# A minibinder against a Bellilinea DUF192 protein

The target is a DUF192 domain-containing protein from Bellilinea, possibly a single domain of it.

Target sequence: MARWVIVQNLNRTETPPIKARLCDSFWAKLRGLMFQKSVGEHEGILIDENSDGVVTTAIHMFFMRFPIAAIWINSNLEVVDTRLARPWAAYHAPVQPARYVLETHPNRLLDFKAGDRVKLLHG

Starting binder, 65 residues: LAELFLRLAEQSSDSDEEAQEFVRSIVEAAEKAGEDNPTVQAALYFFIRKILYHINGNPRFFFFR

Predicted complex (target, then binder):
């Protein structure tokens, strides 16, 4: 049963919100966006590790068909890192501990910067 | 290697449709890419190790998505 979270950047209110599917189970987090054909510019997934960490919020891009913007968010709802992740990249980790990883369309990469604060609206 | 992945996934996914769909998708993709593909082999090893640590409850340094 899919749950959704709206991610809004409070420091850049002109940017459109992102409707993200919440991934908080082992299998959902492992799969992520694997095997999907594409992701929309206002869509993505939000991986929730339920506690802050660097290695625990690292991502892989195995079996991905398209690049994504990875945005790491800590438990204080602050963006700590952003990265363009290309298909088949083995490892990307944030430079500071994060709780969430937002994976969205690459065009959204510059809509987030370290230090920005976000709002999560659970559906 | 795909056979090992399948056996391991069956042990860890016995009651979880989400897990079964993941395993099926991986096997299909690995077959399409060719089992001799070293990048695919590395990915399969990665997933095997993650699943092993998940079912054994040993999350020390293998918990990333």
């Amino acid at each position: 049963m899919a749950r959704w979270v709206i991610v809004q950047n409070l420091n850049r209110t002109e940017t459109p919100p992102i409707k993200a599917r919440l991934c908080d189970s082992f299998w959902a987090k492992l799969r992520g966006l694997m095997f999907q054909k594409s992701v929309g510019e206002h869509e993505g997934i939000l991986i929730d590790e339920n506690s802050d960490g660097v290695v625990t919020t690292a991502i892989h891009m195995f079996f991905m068909r398209f690049p994504i913007a990875a945005i790491w968010i800590n438990s204080n709802l602050e963006v700590v890192d952003t990265r363009l992740a290309r298909p088949w990249a083995a490892y990307h980790a944030p430079v500071q501990p994060a709780r969430y990883v937002l994976e969205t369309h690459p065009n959204r990469l510059l809509d987030f910067k370290a230090g920005d604060r976000v709002k999560l609206l659970h559906g | 290697l795909a056979e090992l992945f399948l056996r391991l996934a069956e042990q860890s996914s016995d009651s979880d449709e989400e897990a079964q769909e993941f395993v099926r998708s991986i096997v299909e993709a690995a077959e399409k890419a060719g089992e001799d593909n070293p990048t695919v082999q590395a990915a399969l090893y990665f997933f095997i190790r993650k699943i092993l640590y998940h079912i054994n409850g040993n999350p020390r340094f293998f918990f990333f998505r």

The target's site is largely aromatic and nonpolar. Phe26, Trp27, Leu30 and Arg31 lie in helices, while loops supply Met34, Phe35, His60, Phe62, Phe63 and Trp88. The starting binder covers this surface with its second and third helices, and its terminal Phe64 and Arg65 make further contacts. All structures and binding effects described here are predictions drawn from computer-generated interfaces, not measurements.

## The helical side of the site

Trial 1 makes the edit p.Ile51Val in the binder's helix 3, and predicted binding is essentially unchanged. Ile51 lies against the target's Phe26 and Trp27, whereas the shorter valine reaches only Phe26. The binder's Val23 meets Trp27 instead, amid other small rearrangements that may balance out. Ile51 stays.

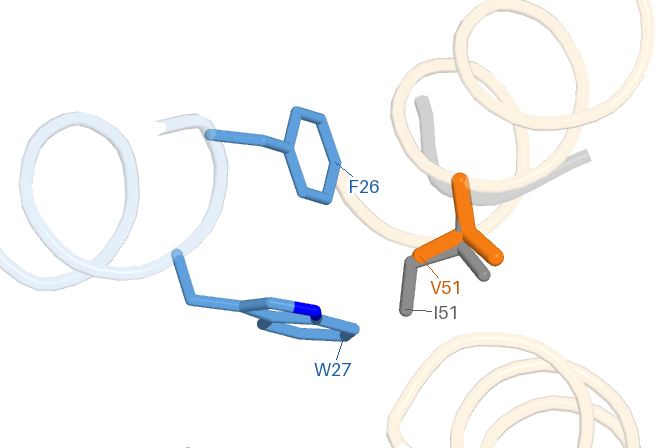
The edit p.Ile51Val beside target Phe26 and Trp27, with the old side chain gray, the new one orange and target residues blue. Here and below, any dashes link polar atoms that lie close in one sampled model; a bond that most other predictions lack is treated as absent in the text.

In trial 2, p.Phe22Leu in helix 2 is predicted to boost binding. The phenylalanine touches target Trp27, Leu30, Arg31 and Met34; leucine touches Arg31 and Phe35. The binder's Glu18 loses its hydrogen bond to target Ser25, but Ser12 gains a backbone hydrogen bond to Trp27, and Ser13 and Val23 settle against that residue. The smaller side chain may let its neighbors close around the indole. This becomes the best design so far.

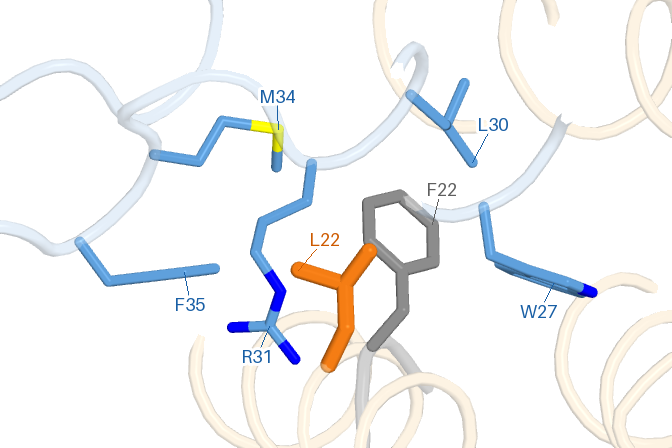
The edit p.Phe22Leu among target Trp27, Leu30, Arg31, Met34 and Phe35.

## The middle of the binding face

Trial 3 combines p.Ser12Ala, p.Val23Glu, p.Phe47Tyr and p.Lys50Ile, and ranks far worse. No reliable binding arrangement emerges, so only the old contacts offer clues. Glutamate puts a charge where Val23 meets target Trp27, and tyrosine adds a hydroxyl where Phe47 nestles among target Leu30, Met34, His60, Phe62 and Phe63. Either could be costly to bury. The edits are dropped.

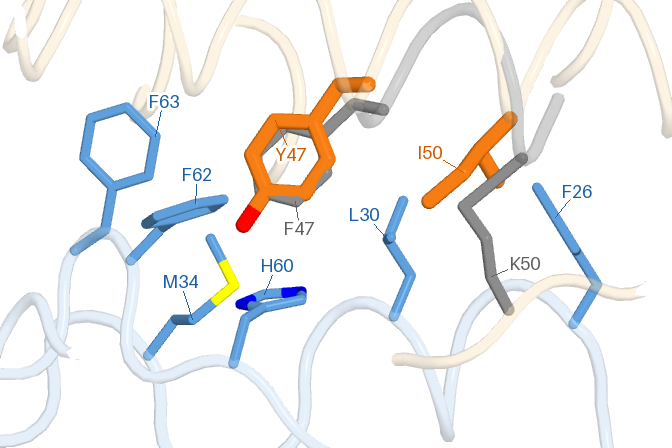
The edits p.Phe47Tyr and p.Lys50Ile with target Phe26, Leu30, Met34, His60, Phe62 and Phe63.

With p.Glu18Tyr, p.Glu21Asp, p.Ile26Leu and p.Phe46His in trial 4, predicted binding is much weaker and the binder's placement is uncertain. The binder's Ile26 normally contacts target Met34, Phe35 and Phe63, and Phe46 contacts His60 and Phe62. Different branching at the first position or a more polar ring at the second could upset the fit, though neither is isolated. Nothing is kept.

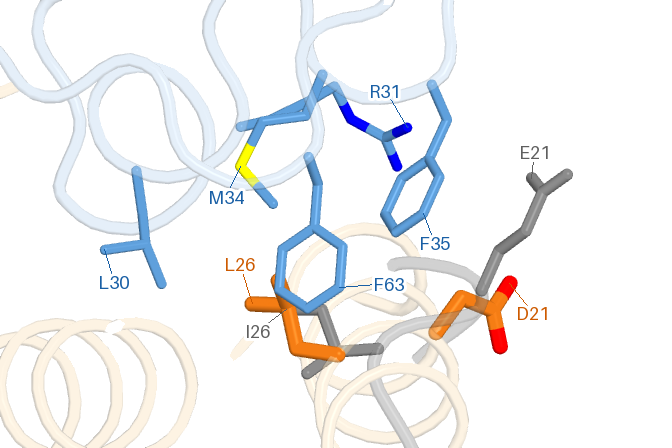
The edits p.Ile26Leu and p.Glu21Asp, overlaid on the earlier design's pose, with target Leu30, Arg31, Met34, Phe35 and Phe63.

Trial 5 introduces p.Glu18Lys, p.Lys50Pro and p.His54Thr, giving a far poorer predicted binder with no dependable docking position. Lys50 and His54 both rest on target Phe26, and proline is likely to distort the helix that carries them. Lysine at 18 also brings positive charge near target Arg31. The set is discarded.

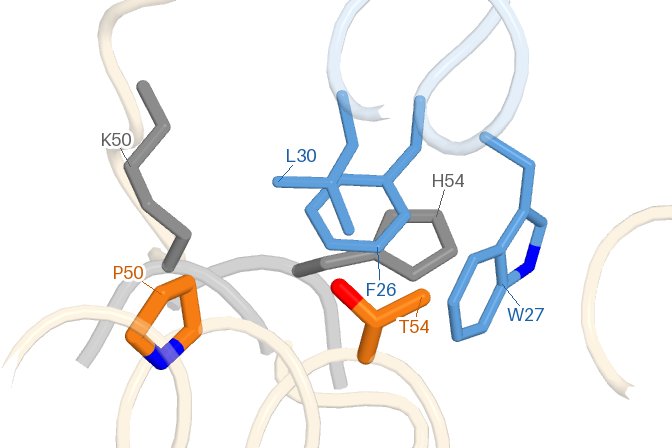
The edits p.Lys50Pro and p.His54Thr near target Phe26, Trp27 and Leu30.

The edits of trial 6, p.Ala9Arg, p.Ala19Tyr, p.Leu22Ile and p.Phe47His, are predicted to diminish binding sharply. The complex cannot be modelled with confidence. Large residues replace the alanines near target Trp27, and a smaller, more polar ring replaces the well-surrounded Phe47. Crowding and lost nonpolar contact are both plausible causes, and the trial 2 design stands.

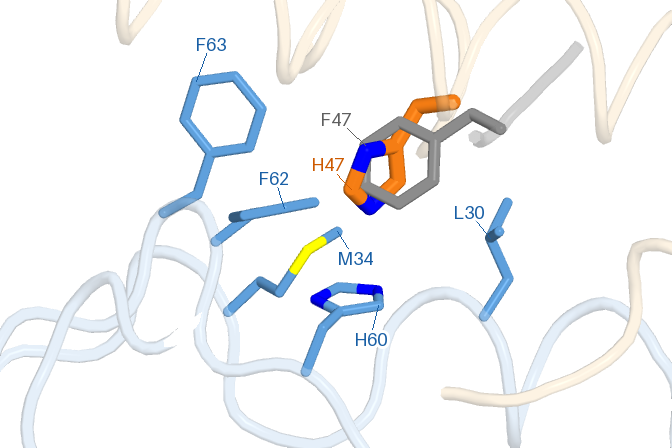
The edit p.Phe47His amid target Leu30, Met34, His60, Phe62 and Phe63.

## The aromatic loops and their surroundings

Trial 7 brings together p.Ser12Thr, p.Ile26Val, p.Glu31Lys and p.Thr39Arg, and predicted binding is stronger. Thr12 retains the backbone hydrogen bond to target Trp27. Val26 gives up Met34 but keeps Phe35 and Phe63, while the binder's Leu22 now reaches Met34 and Trp27, and Ala9 closes on Trp27. Arg39 lies against target Trp88, as threonine did, and could add a cation–π attraction. Position 31 has no lasting target contact in either form. The credit cannot be divided, and all four edits carry forward.

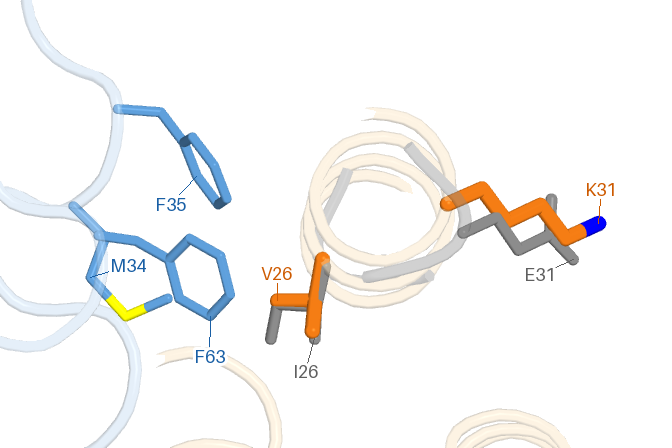
The edits p.Ile26Val and p.Glu31Lys with target Met34, Phe35 and Phe63.

Trial 8, with p.Ala19Ser, p.Ala43Ile and p.His54Gln, ranks much worse and yields no trustworthy pose. Ala43 sits against target Phe62 and Phe63, where isoleucine may not fit. The other edits put a hydroxyl beside target Trp27 and remove a ring from beside Phe26, so the cause remains open. None is retained.

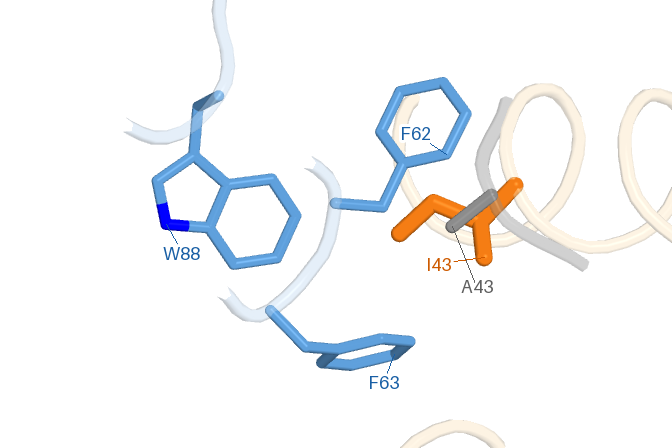
The edit p.Ala43Ile facing target Phe62, Phe63 and Trp88.

In trial 9, p.Glu21Asp alone leaves predicted binding about the same. Neither acid makes a persistent contact with the target, and the charge is preserved. This suggests that the other edits account for the result of trial 4. Glu21 remains.

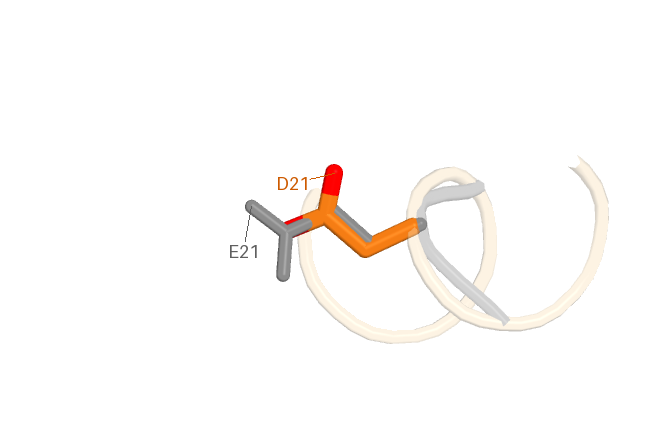
The edit p.Glu21Asp, with no target residue close enough to be drawn.

Trial 10 applies p.Glu18Asp, p.Ala33Glu and p.Phe46Tyr, producing a better predicted binder. Glu18, which forms a salt bridge with target Arg31 in the trial 7 design, gives way to an aspartate linked to Arg31 by a backbone hydrogen bond. Glu33 just grazes target Trp88, and Tyr46 keeps the phenylalanine's contacts with His60 and Phe62. These modest differences do not explain the gain. The variant becomes the best design so far.

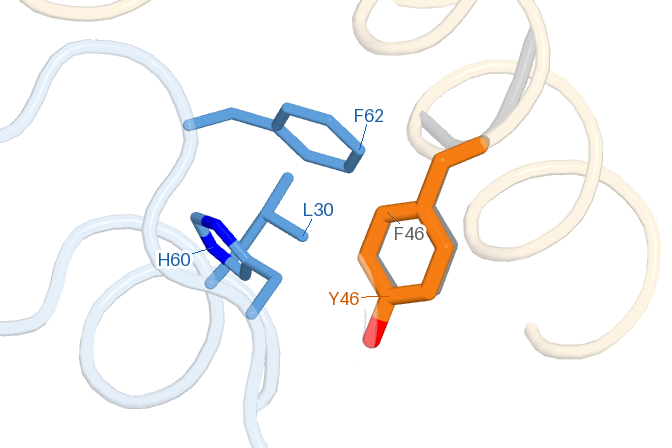
The edit p.Phe46Tyr beside target Leu30, His60 and Phe62.

## Around the target's Trp27 and Phe26

The single edit of trial 11, p.Ala19Lys, is predicted to diminish binding. Lysine still touches target Trp27, but its neighbors rearrange. The binder's Thr12 trades its backbone hydrogen bond for simple contact, Ser13 leaves Trp27, and Leu22 leaves Phe35. A new hydrogen bond from Asp14 to Trp27 apparently does not compensate. A small, nonpolar side chain seems to suit this close approach, and Ala19 stays.

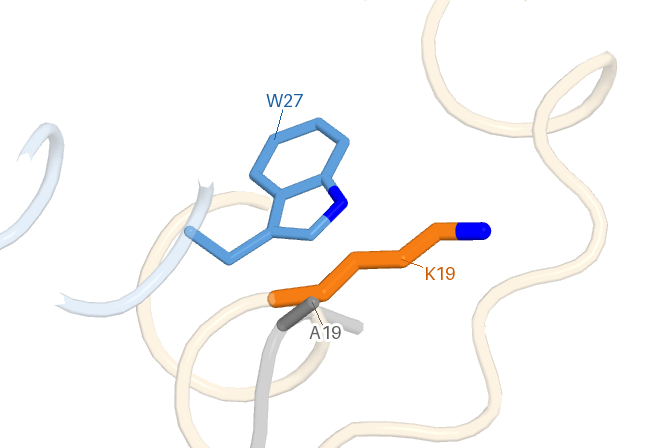
The edit p.Ala19Lys next to target Trp27.

Predicted binding is far weaker in trial 12, after p.Ser13Gly, p.Glu33Tyr, p.Tyr45Ile and p.His54Tyr. Gly13 loses serine's contact with target Trp27, positions 33 and 45 make no stable contact, and Tyr54 still meets target Phe26. The binder shifts, and Thr12 and Val23 lose their hold on Trp27. Asp18 gains contacts, including a salt bridge with Arg31, but these do not appear to replace the earlier fit. The edits are set aside.

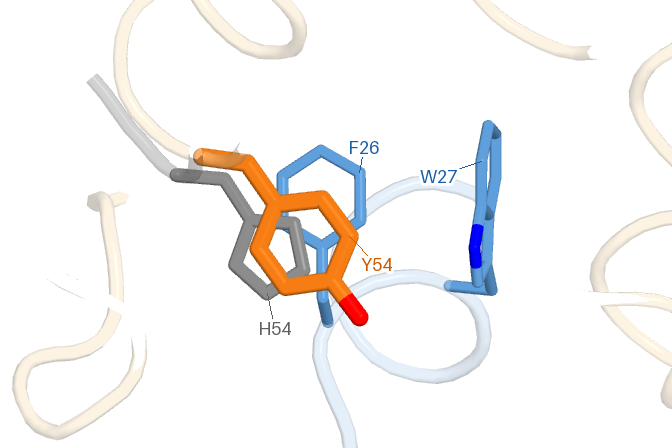
The edit p.His54Tyr near target Phe26 and Trp27.

## Facing the target's Phe62, Phe63 and Trp88

Trial 13 installs p.Asp18Trp, p.Val26Trp, p.Ala29Ile and p.Ala42Trp, and ranks far worse, without a convincing bound arrangement. Val26 and Ala29 ordinarily fit against target Phe35 and Phe63, and Ala42 against Phe62. Every replacement is bulkier, so together they probably hold the helices away from the target's rings. The trial 10 design stands.

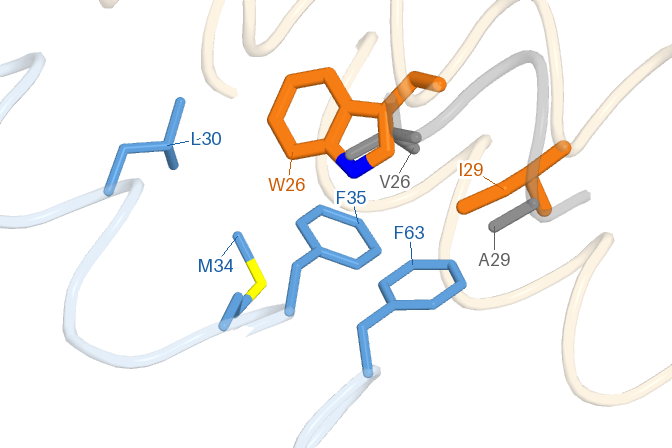
The edits p.Val26Trp and p.Ala29Ile with target Leu30, Met34, Phe35 and Phe63.

Trial 14 combines p.Thr12Tyr, p.Arg39Phe, p.Ala43Gly and p.His54Met into a much poorer predicted binder. Phe39 and Met54 keep contact with target Trp88 and Phe26, respectively. However, Tyr12 lacks the hydrogen bond to Trp27 and only brushes it, while Ala9 loses touch with it. Gly43 leaves Phe63 and scarcely reaches Phe62. Both patches seem to loosen, and no edit is kept.

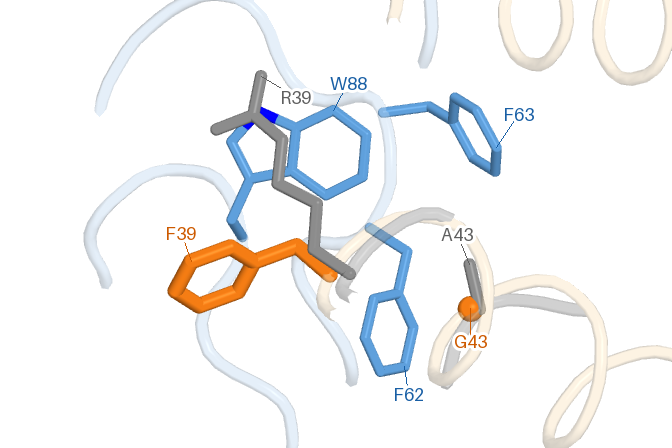
The edits p.Ala43Gly and p.Arg39Phe opposite target Phe62, Phe63 and Trp88.

In trial 15, p.Arg39His ranks worse. Both side chains lie against target Trp88, so the contacts alone do not explain the difference. Arginine's reach and permanent charge may suit the indole better than a short, mostly neutral ring. Arg39 is retained.

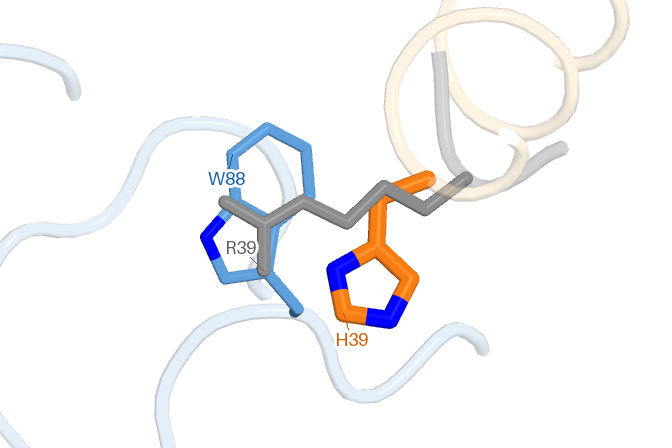
The edit p.Arg39His beside target Trp88.

Trial 16 makes p.Ala19Gln, p.Val26Leu and p.Ala43Thr, which are predicted to diminish binding greatly. Each larger residue keeps its predecessor's partners, and Thr43 also reaches target Trp88. Yet the binder moves: Ala9, Thr12 and Ser13 lose their links to target Trp27, while Asp16 and Asp18 meet it instead. Added bulk plausibly displaces the helices, and the edits are not adopted.

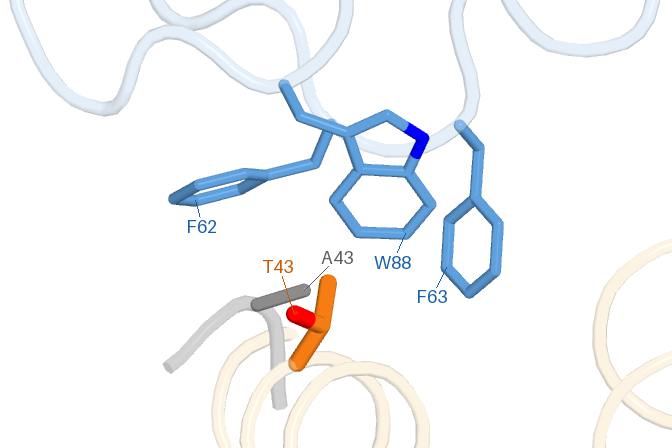
The edit p.Ala43Thr with target Phe62, Phe63 and Trp88.

## The complete interface

The best design overall comes from trial 10. It ranks far better than the start and has a confidently predicted interface, which no longer includes the terminal Phe64 and Arg65. It carries p.Ser12Thr, p.Glu18Asp, p.Phe22Leu, p.Ile26Val, p.Glu31Lys, p.Ala33Glu, p.Thr39Arg and p.Phe46Tyr.

Final sequence: LAELFLRLAEQTSDSDEDAQELVRSVVEAAKKEGEDNPRVQAALYYFIRKILYHINGNPRFFFFR

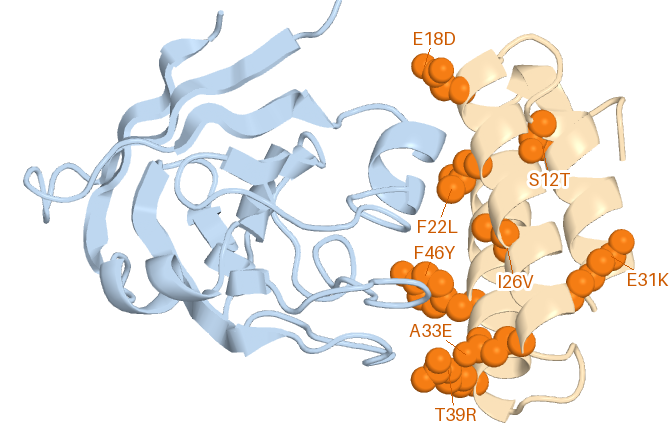
The whole final complex, with the target pale blue, the binder pale orange and side chains that differ from the start shown as orange spheres.

The predictions favor a binder that fits closely around the target's aromatic side chains. Target Trp27 is best enclosed by compact residues, namely Ala9, Ser13, Ala19, Leu22 and Val23, with a backbone hydrogen bond from Thr12. Beside it, Asp18 engages target Arg31.

At the target's loops, the favored binder presents small nonpolar residues: Val26 and Ala29 toward Phe35 and Phe63, and Ala42 and Ala43 toward Phe62. Its Phe47 fills the hydrophobic center, Tyr46 lays a ring against His60 and Phe62, and Lys50, Ile51 and His54 cover target Phe26. Arginine is preferred to histidine opposite Trp88.

Single edits support the choices at binder positions 19, 22 and 39, and suggest some tolerance at 21 and 51; the rest is inferred from combined edits and contacts. The predictions argue against enlarging the small contact residues, glycine at 43, more polar rings at 47, proline within helix 3, and new contacts gained at the expense of the fit around Trp27.